Designing a nanobody against a loop surface of GroES

Loops crowded with acidic side chains pose an awkward chemical problem for a binder, because carboxylates are costly to take out of water and any greasy surface comes interleaved with charge and exposed backbone. The site in this run was such a patch on GroES, the co-chaperonin of Mycobacterium tuberculosis, and the binder was a 117-residue nanobody. All structures and effects on binding described here were computed, and none was measured.

The target sequence: AKVNIKPLEDKILVQANEAETTTASGLVIPDTAKEKPQEGTVVAVGPGRWDEDGEKRIPLDVAEGDTVIYSKYGGTEIKYNGEEYLILSARDVLAVVSK

The starting nanobody: QVQLAESGGGLVQPGGSLRLSCSASGGISEIVLMGWYRQAPGKQRELVASIFVRDGDRTNYADSVKGRFTISRDNVEKRVYLEMNNLKPEDTAVYYCNAKAPLGDYWGQGTQVTVSS

Backbone model:
Amino acid sequence: AKVNIKPLEDKILVQANEAETTTASGLVIPDTAKEKPQEGTVVAVGPGRWDEDGEKRIPLDVAEGDTVIYSKYGGTEIKYNGEEYLILSARDVLAVVSK
Amino acid sequence: QVQLAESGGGLVQPGGSLRLSCSASGGISEIVLMGWYRQAPGKQRELVASIFVRDGDRTNYADSVKGRFTISRDNVEKRVYLEMNNLKPEDTAVYYCNAKAPLGDYWGQGTQVTVSS
């Protein structure tokens, strides 16, 4: 569904996915950490922060539709039109999952 | 819509001084930085000075104006100033006020500065 939210600066809007354990090495997310990383889908991205001179945007490394692994403790949870989302700084994204 | 109004341009002799002013009005809510750009005939628009209002008024200057120009702002009125001292013929240009917000930026109409004998 379309979400009419425009994140500011380097923020992104993420919707959590249910993680599946895979047989591939390095794709298993440990269950034991109190700060367990989560997997989610990027729903919207901000335009980037202005650079040090204020002339250009600093582009984000993530795009709408990307599957990302992130730490939720850096984000702000929101509800919008009955759905739950997380607003994160792109800096809190740990990895982008390749397809 | 944010609207920017420049003032203070004009004709001045080399070595003279001018003070440009820019005020922001309209639907301003979250300006991140303001600054001045200039464009001489046949040249690309270039940054002259900027001030990051949400970063302790951190300033930046083009190398060609350091020590001669000073940018400052009025915290209450969302107004920015450019003090231009020891002006040179190469400073001749149209000077544009710029305000940047998280989602975009806004430009003034420009004010002509001419430095000539």
């Amino acid at each position: 569904a379309k979400v009419n939210i425009k994140p500011l600066e380097d923020k992104i809007l993420v919707q959590a996915n249910e993680a599946e354990t895979t047989t591939a090495s390095g794709l298993v997310i440990p269950d034991t950490a109190k700060e367990k990383p989560q997997e989610g889908t990027v729903v919207a991205v901000g335009p980037g922060r202005w650079d040090e001179d204020g002339e250009k945007r600093i582009p984000l490394d993530v795009a709408e539709g990307d599957t990302v692994i992130y730490s939720k403790y850096g984000g702000t949870e929101i509800k919008y039109n009955g759905e739950e989302y997380l607003i994160l700084s792109a800096r809190d994204v740990l990895a982008v999952v390749s397809k | 819509q944010v609207q920017l109004a420049e003032s203070g341009g004009g004709l001045v002799q080399p070595g003279g001084s001018l003070r440009l002013s820019c005020s922001a009005s309209g639907g301003i809510s979250e300006i991140v930085l303001m600054g001045w750009y200039r464009q001489a005939p046949g040249k690309q628009r270039e940054l002259v000075a900027s001030i990051f209002v949400r970063d302790g008024d951190r300033t930046n200057y083009a190398d060609s104006v350091k020590g001669r120009f000073t940018i400052s702002r009025d915290n209450v009125e969302k107004r920015v100033y450019l003090e231009m001292n020891n002006l040179k013929p190469e400073d001749t240009a149209v000077y544009y006020c710029n305000a940047k917000a998280p989602l975009g930026d806004y430009w003034g109409q420009g004010t002509q500065v001419t430095v000539s004998s």

Numbering runs sequentially along each chain and follows no antibody scheme. In the starting model, the binder's CDR3 lay against target L8, E9, P47, W50, G54 and R57. Its CDR2 and nearby framework met the target stretch from E52 to E55, while L33 of CDR1 rested on target W50 and G54. This design was the first incumbent, the running best on which each trial was built.

The first trial made F52L in CDR2 and G104A in CDR3, and predicted affinity was lower. Binder F52 had lain across target E52, D53 and G54, while G104 only grazed target W50 and R57. The variant could not be placed reliably. Leucine may cover that stretch less well than a flat ring, or alanine may have restricted CDR3.

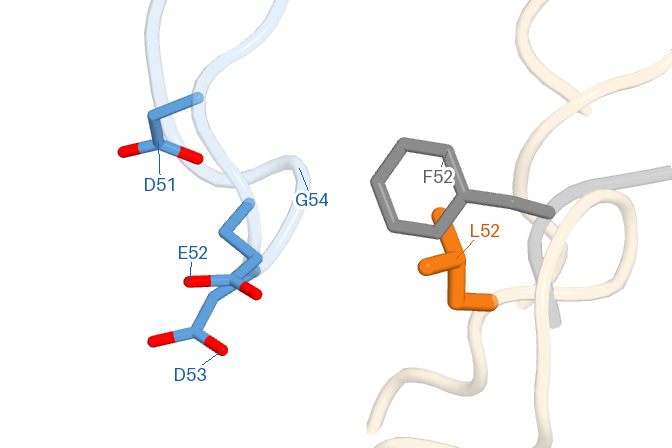
F52L beside target D51, E52, D53 and G54, with the old side chain gray, the new one orange and target residues blue. Only one of the repeated predictions is pictured each time, with dashes for its possible hydrogen bonds; a bond that most other predictions lack is treated as absent in the text.

Next came P102Y and D105E, both in CDR3, which were predicted to boost binding greatly. Tyrosine kept proline's packing against target L8 and E9 and its backbone hydrogen bond to target R57, while the longer E105 reached target W50. Elsewhere, binder V32 met target W50, binder K100 met target E55, and binder A101 gained a backbone bond to target R57. The salt bridge from binder R54 to target E9 disappeared, so it seemed dispensable. A ring with a polar tip plausibly suits a leucine beside a glutamate, though either edit could have driven the gain. This variant became the incumbent.

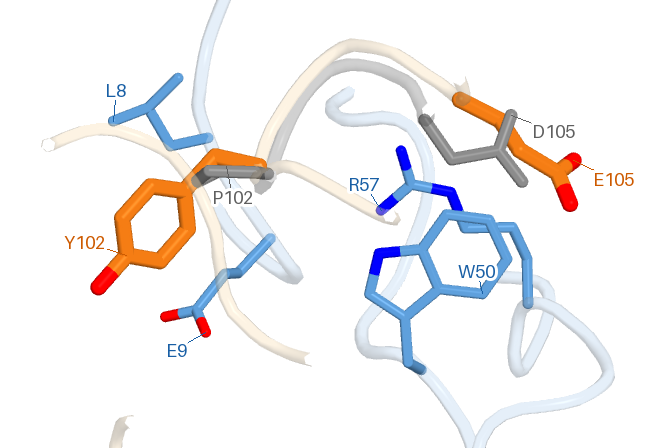
P102Y and D105E with target L8, E9, W50 and R57.

With E30R in CDR1 and A101Q in CDR3, predicted binding improved. Binder position 30 had no lasting contact before or after. Q101 kept alanine's backbone bond to target W50 but lost the one to R57, and binder V32 slipped off the tryptophan. In exchange, binder L47, S50 and N60 engaged target D53. The nanobody may have settled differently, and swapping a negative charge for a positive one could help near an acidic site. Both edits were carried forward.

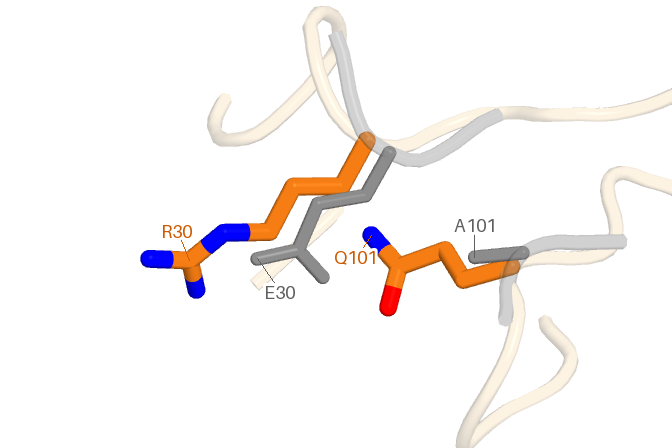
A101Q and E30R, with no target residue near enough to draw.

Y102S and L103H in CDR3 left predicted binding essentially unchanged. Serine still touched target L8 and kept the backbone bond to R57, but traded packing on E9 for a hydrogen bond to its backbone. Histidine retained leucine's contacts with target L8 and P47, gave up K6 and bonded to the backbone of P7. Binder K100 also left target E55. New polar bonds apparently made up for lost packing, and the incumbent stayed.

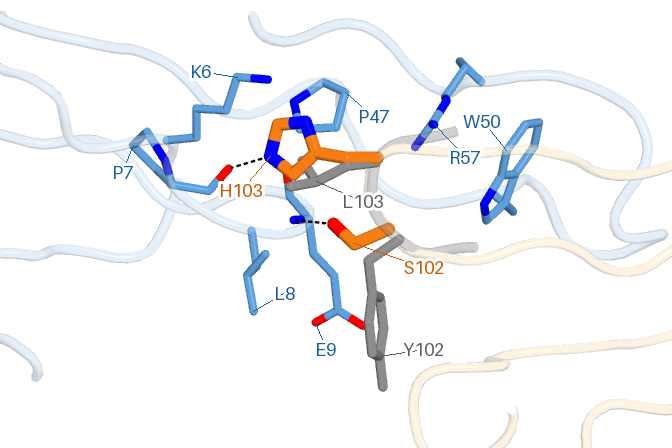
L103H and Y102S among target K6, P7, L8, E9, P47, W50 and R57.

Pairing R58F in CDR2 with Y102L made the nanobody far less likely to bind, by the model. No dependable complex emerged. Binder R58 had hydrogen-bonded to the backbone of target E52, which a phenylalanine side chain cannot do, and leucine offered neither a ring nor a hydroxyl beside target L8 and E9. Either loss could have mattered.

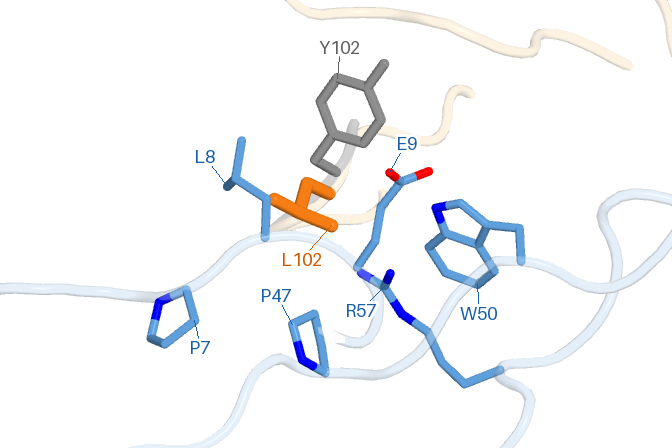
Y102L laid onto the earlier design's pose, near target P7, L8, E9, P47, W50 and R57.

The sixth trial, I28D in CDR1 with Q101A, was predicted to diminish binding. Binder position 28 stayed clear of the target. Alanine recovered its backbone bond to target R57 and binder V32 returned to target W50, but binder L47, S50 and N60 all let go of target D53. This mirrored the third trial, suggesting that glutamine favored the D53 arrangement indirectly, although the added negative charge may also have cost something.

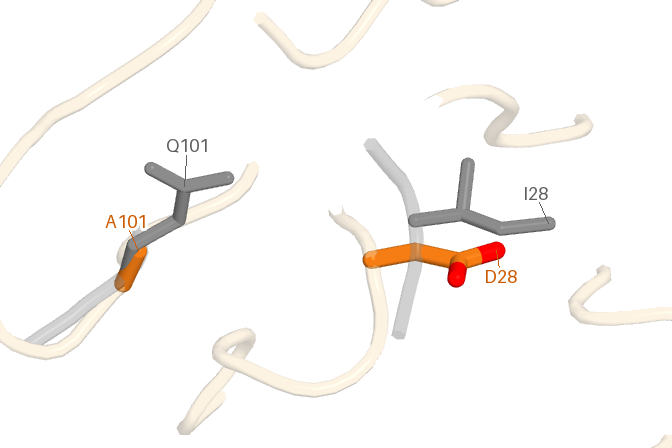
Q101A and I28D, with no target residue within drawing range.

When Q101A was combined with Y102P, predicted affinity was much lower. The incumbent's backbone bonds from these positions to target W50 and R57 had no counterpart to inspect, since the model found no convincing placement. The starting design had docked with this same alanine and proline, so the contacts alone did not explain the collapse.

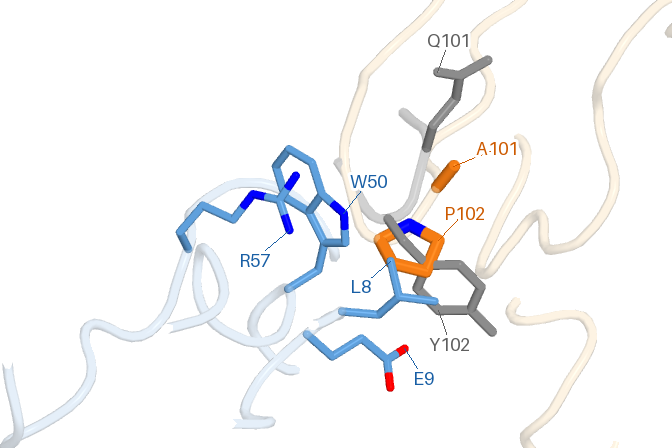
Y102P and Q101A with target L8, E9, W50 and R57.

V32L in CDR1 and L103F in CDR3 were predicted to strengthen binding. The contact partners did not change: binder position 32 still only brushed target W50, and phenylalanine sat on target K6, L8 and P47 as leucine had. A broader ring may cover the leucine, proline and lysine stem more fully, but its effect was not separated from that of V32L. The pair passed into the new incumbent.

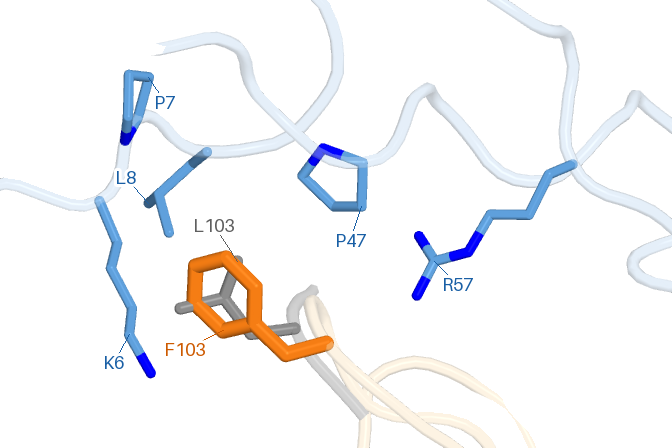
L103F against target K6, P7, L8, P47 and R57.

Under Y102P and F103L, predicted binding was sharply reduced. The edits removed the rings that had covered target K6, L8, E9 and P47, and the pose became uncertain. Both residues had been accommodated at the start, so their cost seemed to depend on the surrounding sequence.

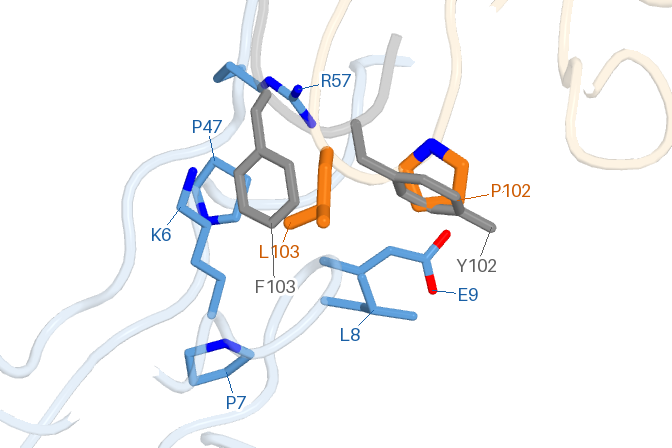
F103L and Y102P near target K6, P7, L8, E9, P47 and R57.

The tenth trial joined Y102P to E105D and was predicted to weaken binding. Proline held target L8 and the backbone bond to R57 but no longer packed on E9. Aspartate rested on target W50, which glutamate had by now only skimmed. In the framework, binder Y37 replaced L47 against target E55, and binder N60 left target D53. Undoing the second trial's edits thus cost ground even though position 105 gained contact, which hinted that tyrosine was the more useful of the two.

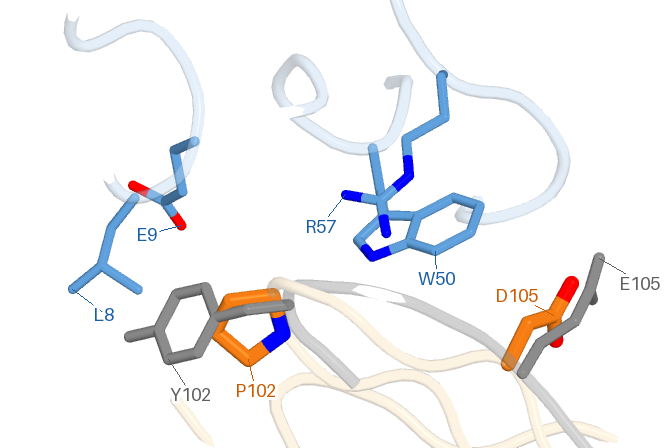
Y102P and E105D beside target L8, E9, W50 and R57.

F52Y and R58L, both in CDR2, were predicted to diminish binding severely. The model gave no trustworthy complex. Leucine could not replace arginine's bond to the backbone of target E52, and tyrosine added a hydroxyl to a ring that had lain against target E52, D53 and G54, perhaps without room for it.

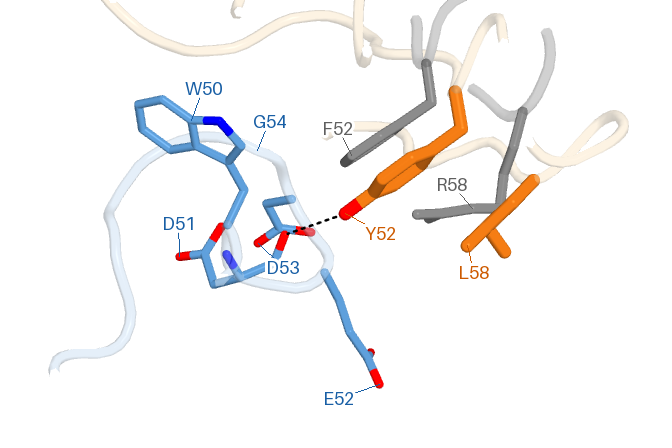
F52Y and R58L with target W50, D51, E52, D53 and G54.

In CDR1, L32F and L33V left the design much less likely to bind, by the model. Binder L32 had been marginal to target W50, whereas L33 had packed on both W50 and G54. With no reliable pose to examine, I could only infer that valine fell short of the tryptophan or that phenylalanine crowded the loop.

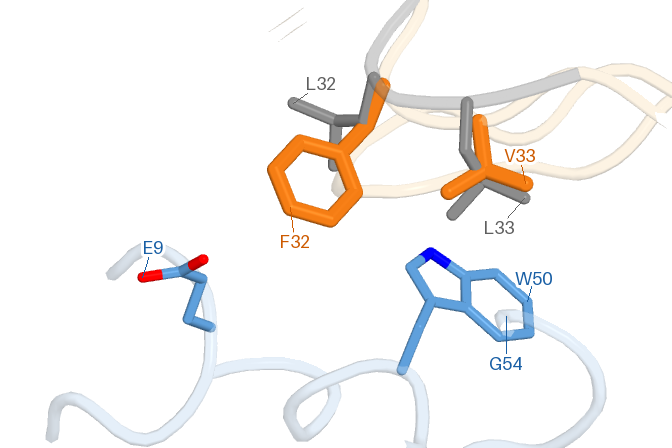
L33V and L32F near target E9, W50 and G54.

For S50R in CDR2 with K100S in CDR3, predicted affinity was far lower. Binder S50 had bonded to the backbone of target D53, and K100 had stretched along target W50, G54 and E55, bonding to the G54 backbone. This variant also lacked a credible placement. Arginine may have been too bulky and serine too short, so keeping the same net charge was evidently not enough.

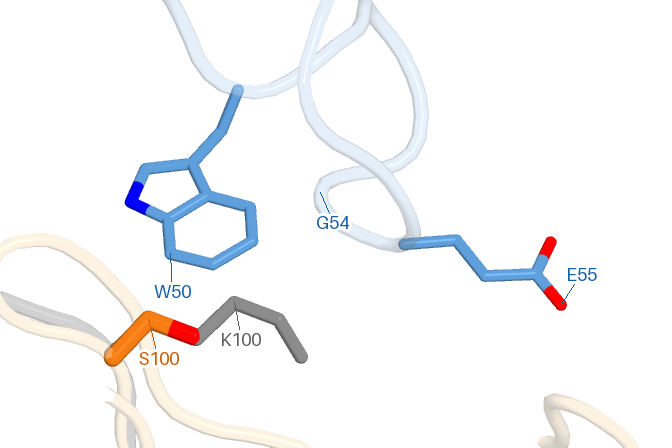
K100S laid onto the earlier design's pose, beside target W50, G54 and E55.

R58N and Q101G were predicted to weaken binding greatly. Asparagine made no steady contact where arginine had reached the backbone of target E52, suggesting that polarity without length was insufficient. Glycine, like alanine, made backbone bonds to target W50 and R57, while binder L47 and F52 lost touch with target D53. Again the extra bond to R57 came with a looser hold on D53.

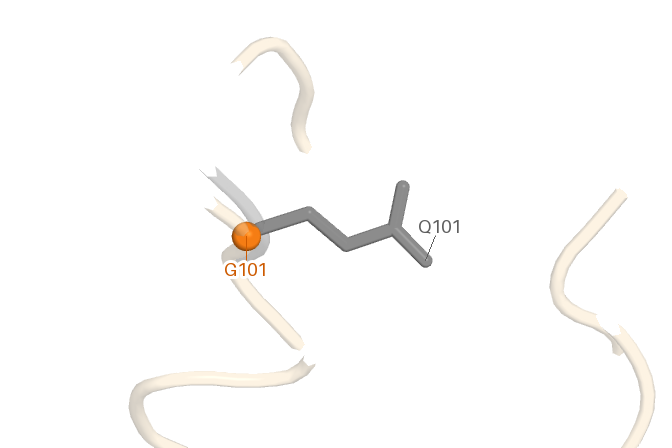
Q101G, with no target residue close enough to appear.

With L33Q and Y102D, predicted binding was heavily reduced. Glutamine kept target G54 but lost W50. Aspartate kept target L8 and the backbone bond to R57 but lost E9, plausibly through repulsion between like charges. Binder Q101 picked up target R57 and binder E105 packed on target W50, yet binder L47 and S50 released target D53, and binder F52 released target E52.

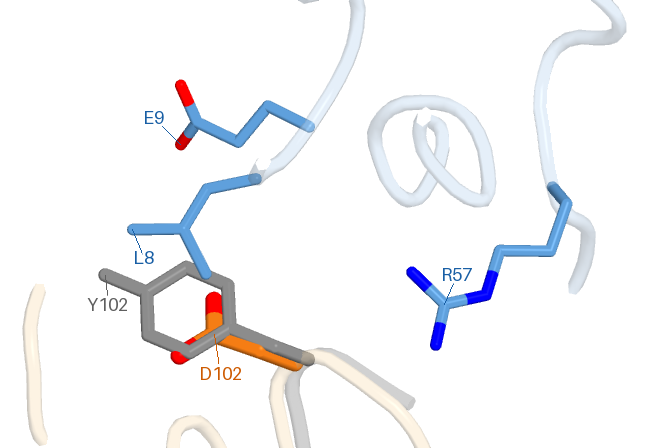
Y102D next to target L8, E9 and R57.

Making F52L together with Y102R was predicted to diminish binding steeply. Aromatic rings were removed from both the target's E52 to G54 stretch and its L8 and E9 patch, and no convincing complex remained. Arginine might have paired with target E9, but any such benefit did not offset the changes, and F52L had accompanied a lost pose before.

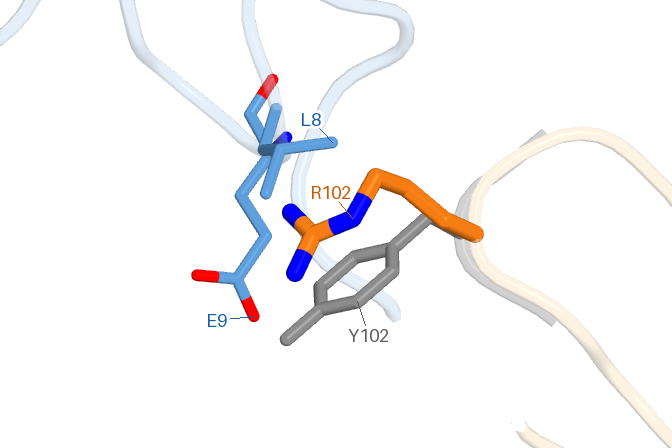
Y102R laid onto the earlier design's pose, near target L8 and E9.

The best design overall came from the eighth trial, carrying E30R, V32L, A101Q, P102Y, L103F and D105E. Its predicted binding was far better than the starting nanobody's, although confidence in the modelled interface was only moderate.

The final sequence: QVQLAESGGGLVQPGGSLRLSCSASGGISRILLMGWYRQAPGKQRELVASIFVRDGDRTNYADSVKGRFTISRDNVEKRVYLEMNNLKPEDTAVYYCNAKQYFGEYWGQGTQVTVSS

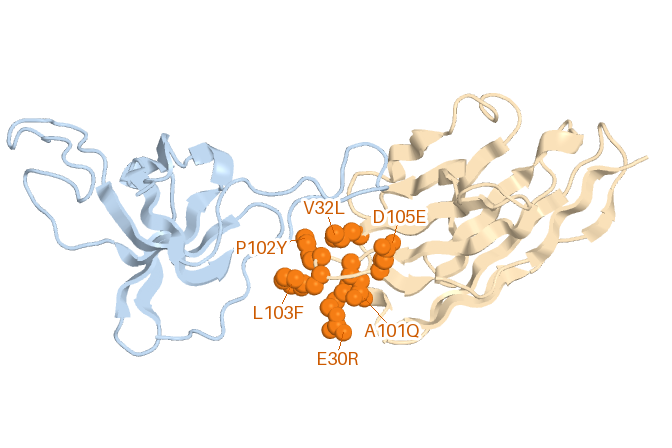
The whole final complex, with the target pale blue, the binder pale orange and side chains that differ from the start as orange spheres.

Because edits always came in pairs, preferences at single positions remain inferences. The predictions favor aromatic side chains at binder 102 and 103, covering target L8 with E9 on one side and K6 and P47 on the other, although serine and histidine together did about as well as tyrosine and leucine by bonding to backbone. Around target W50 and G54, they favor leucine at binder 33, a long lysine at 100 and glutamine at 101. Along target E52 to E55, they favor phenylalanine at binder 52, a small hydrogen-bonding residue at 50 and arginine's reach at 58, supported by framework L47 and N60. They argue against proline or a charged residue at binder 102, shortening 33, 58, 100 or 101, and loosening the hold on target D53. Acidic as this site is, the favored design held it through packing and hydrogen bonds to its backbone, without a salt bridge.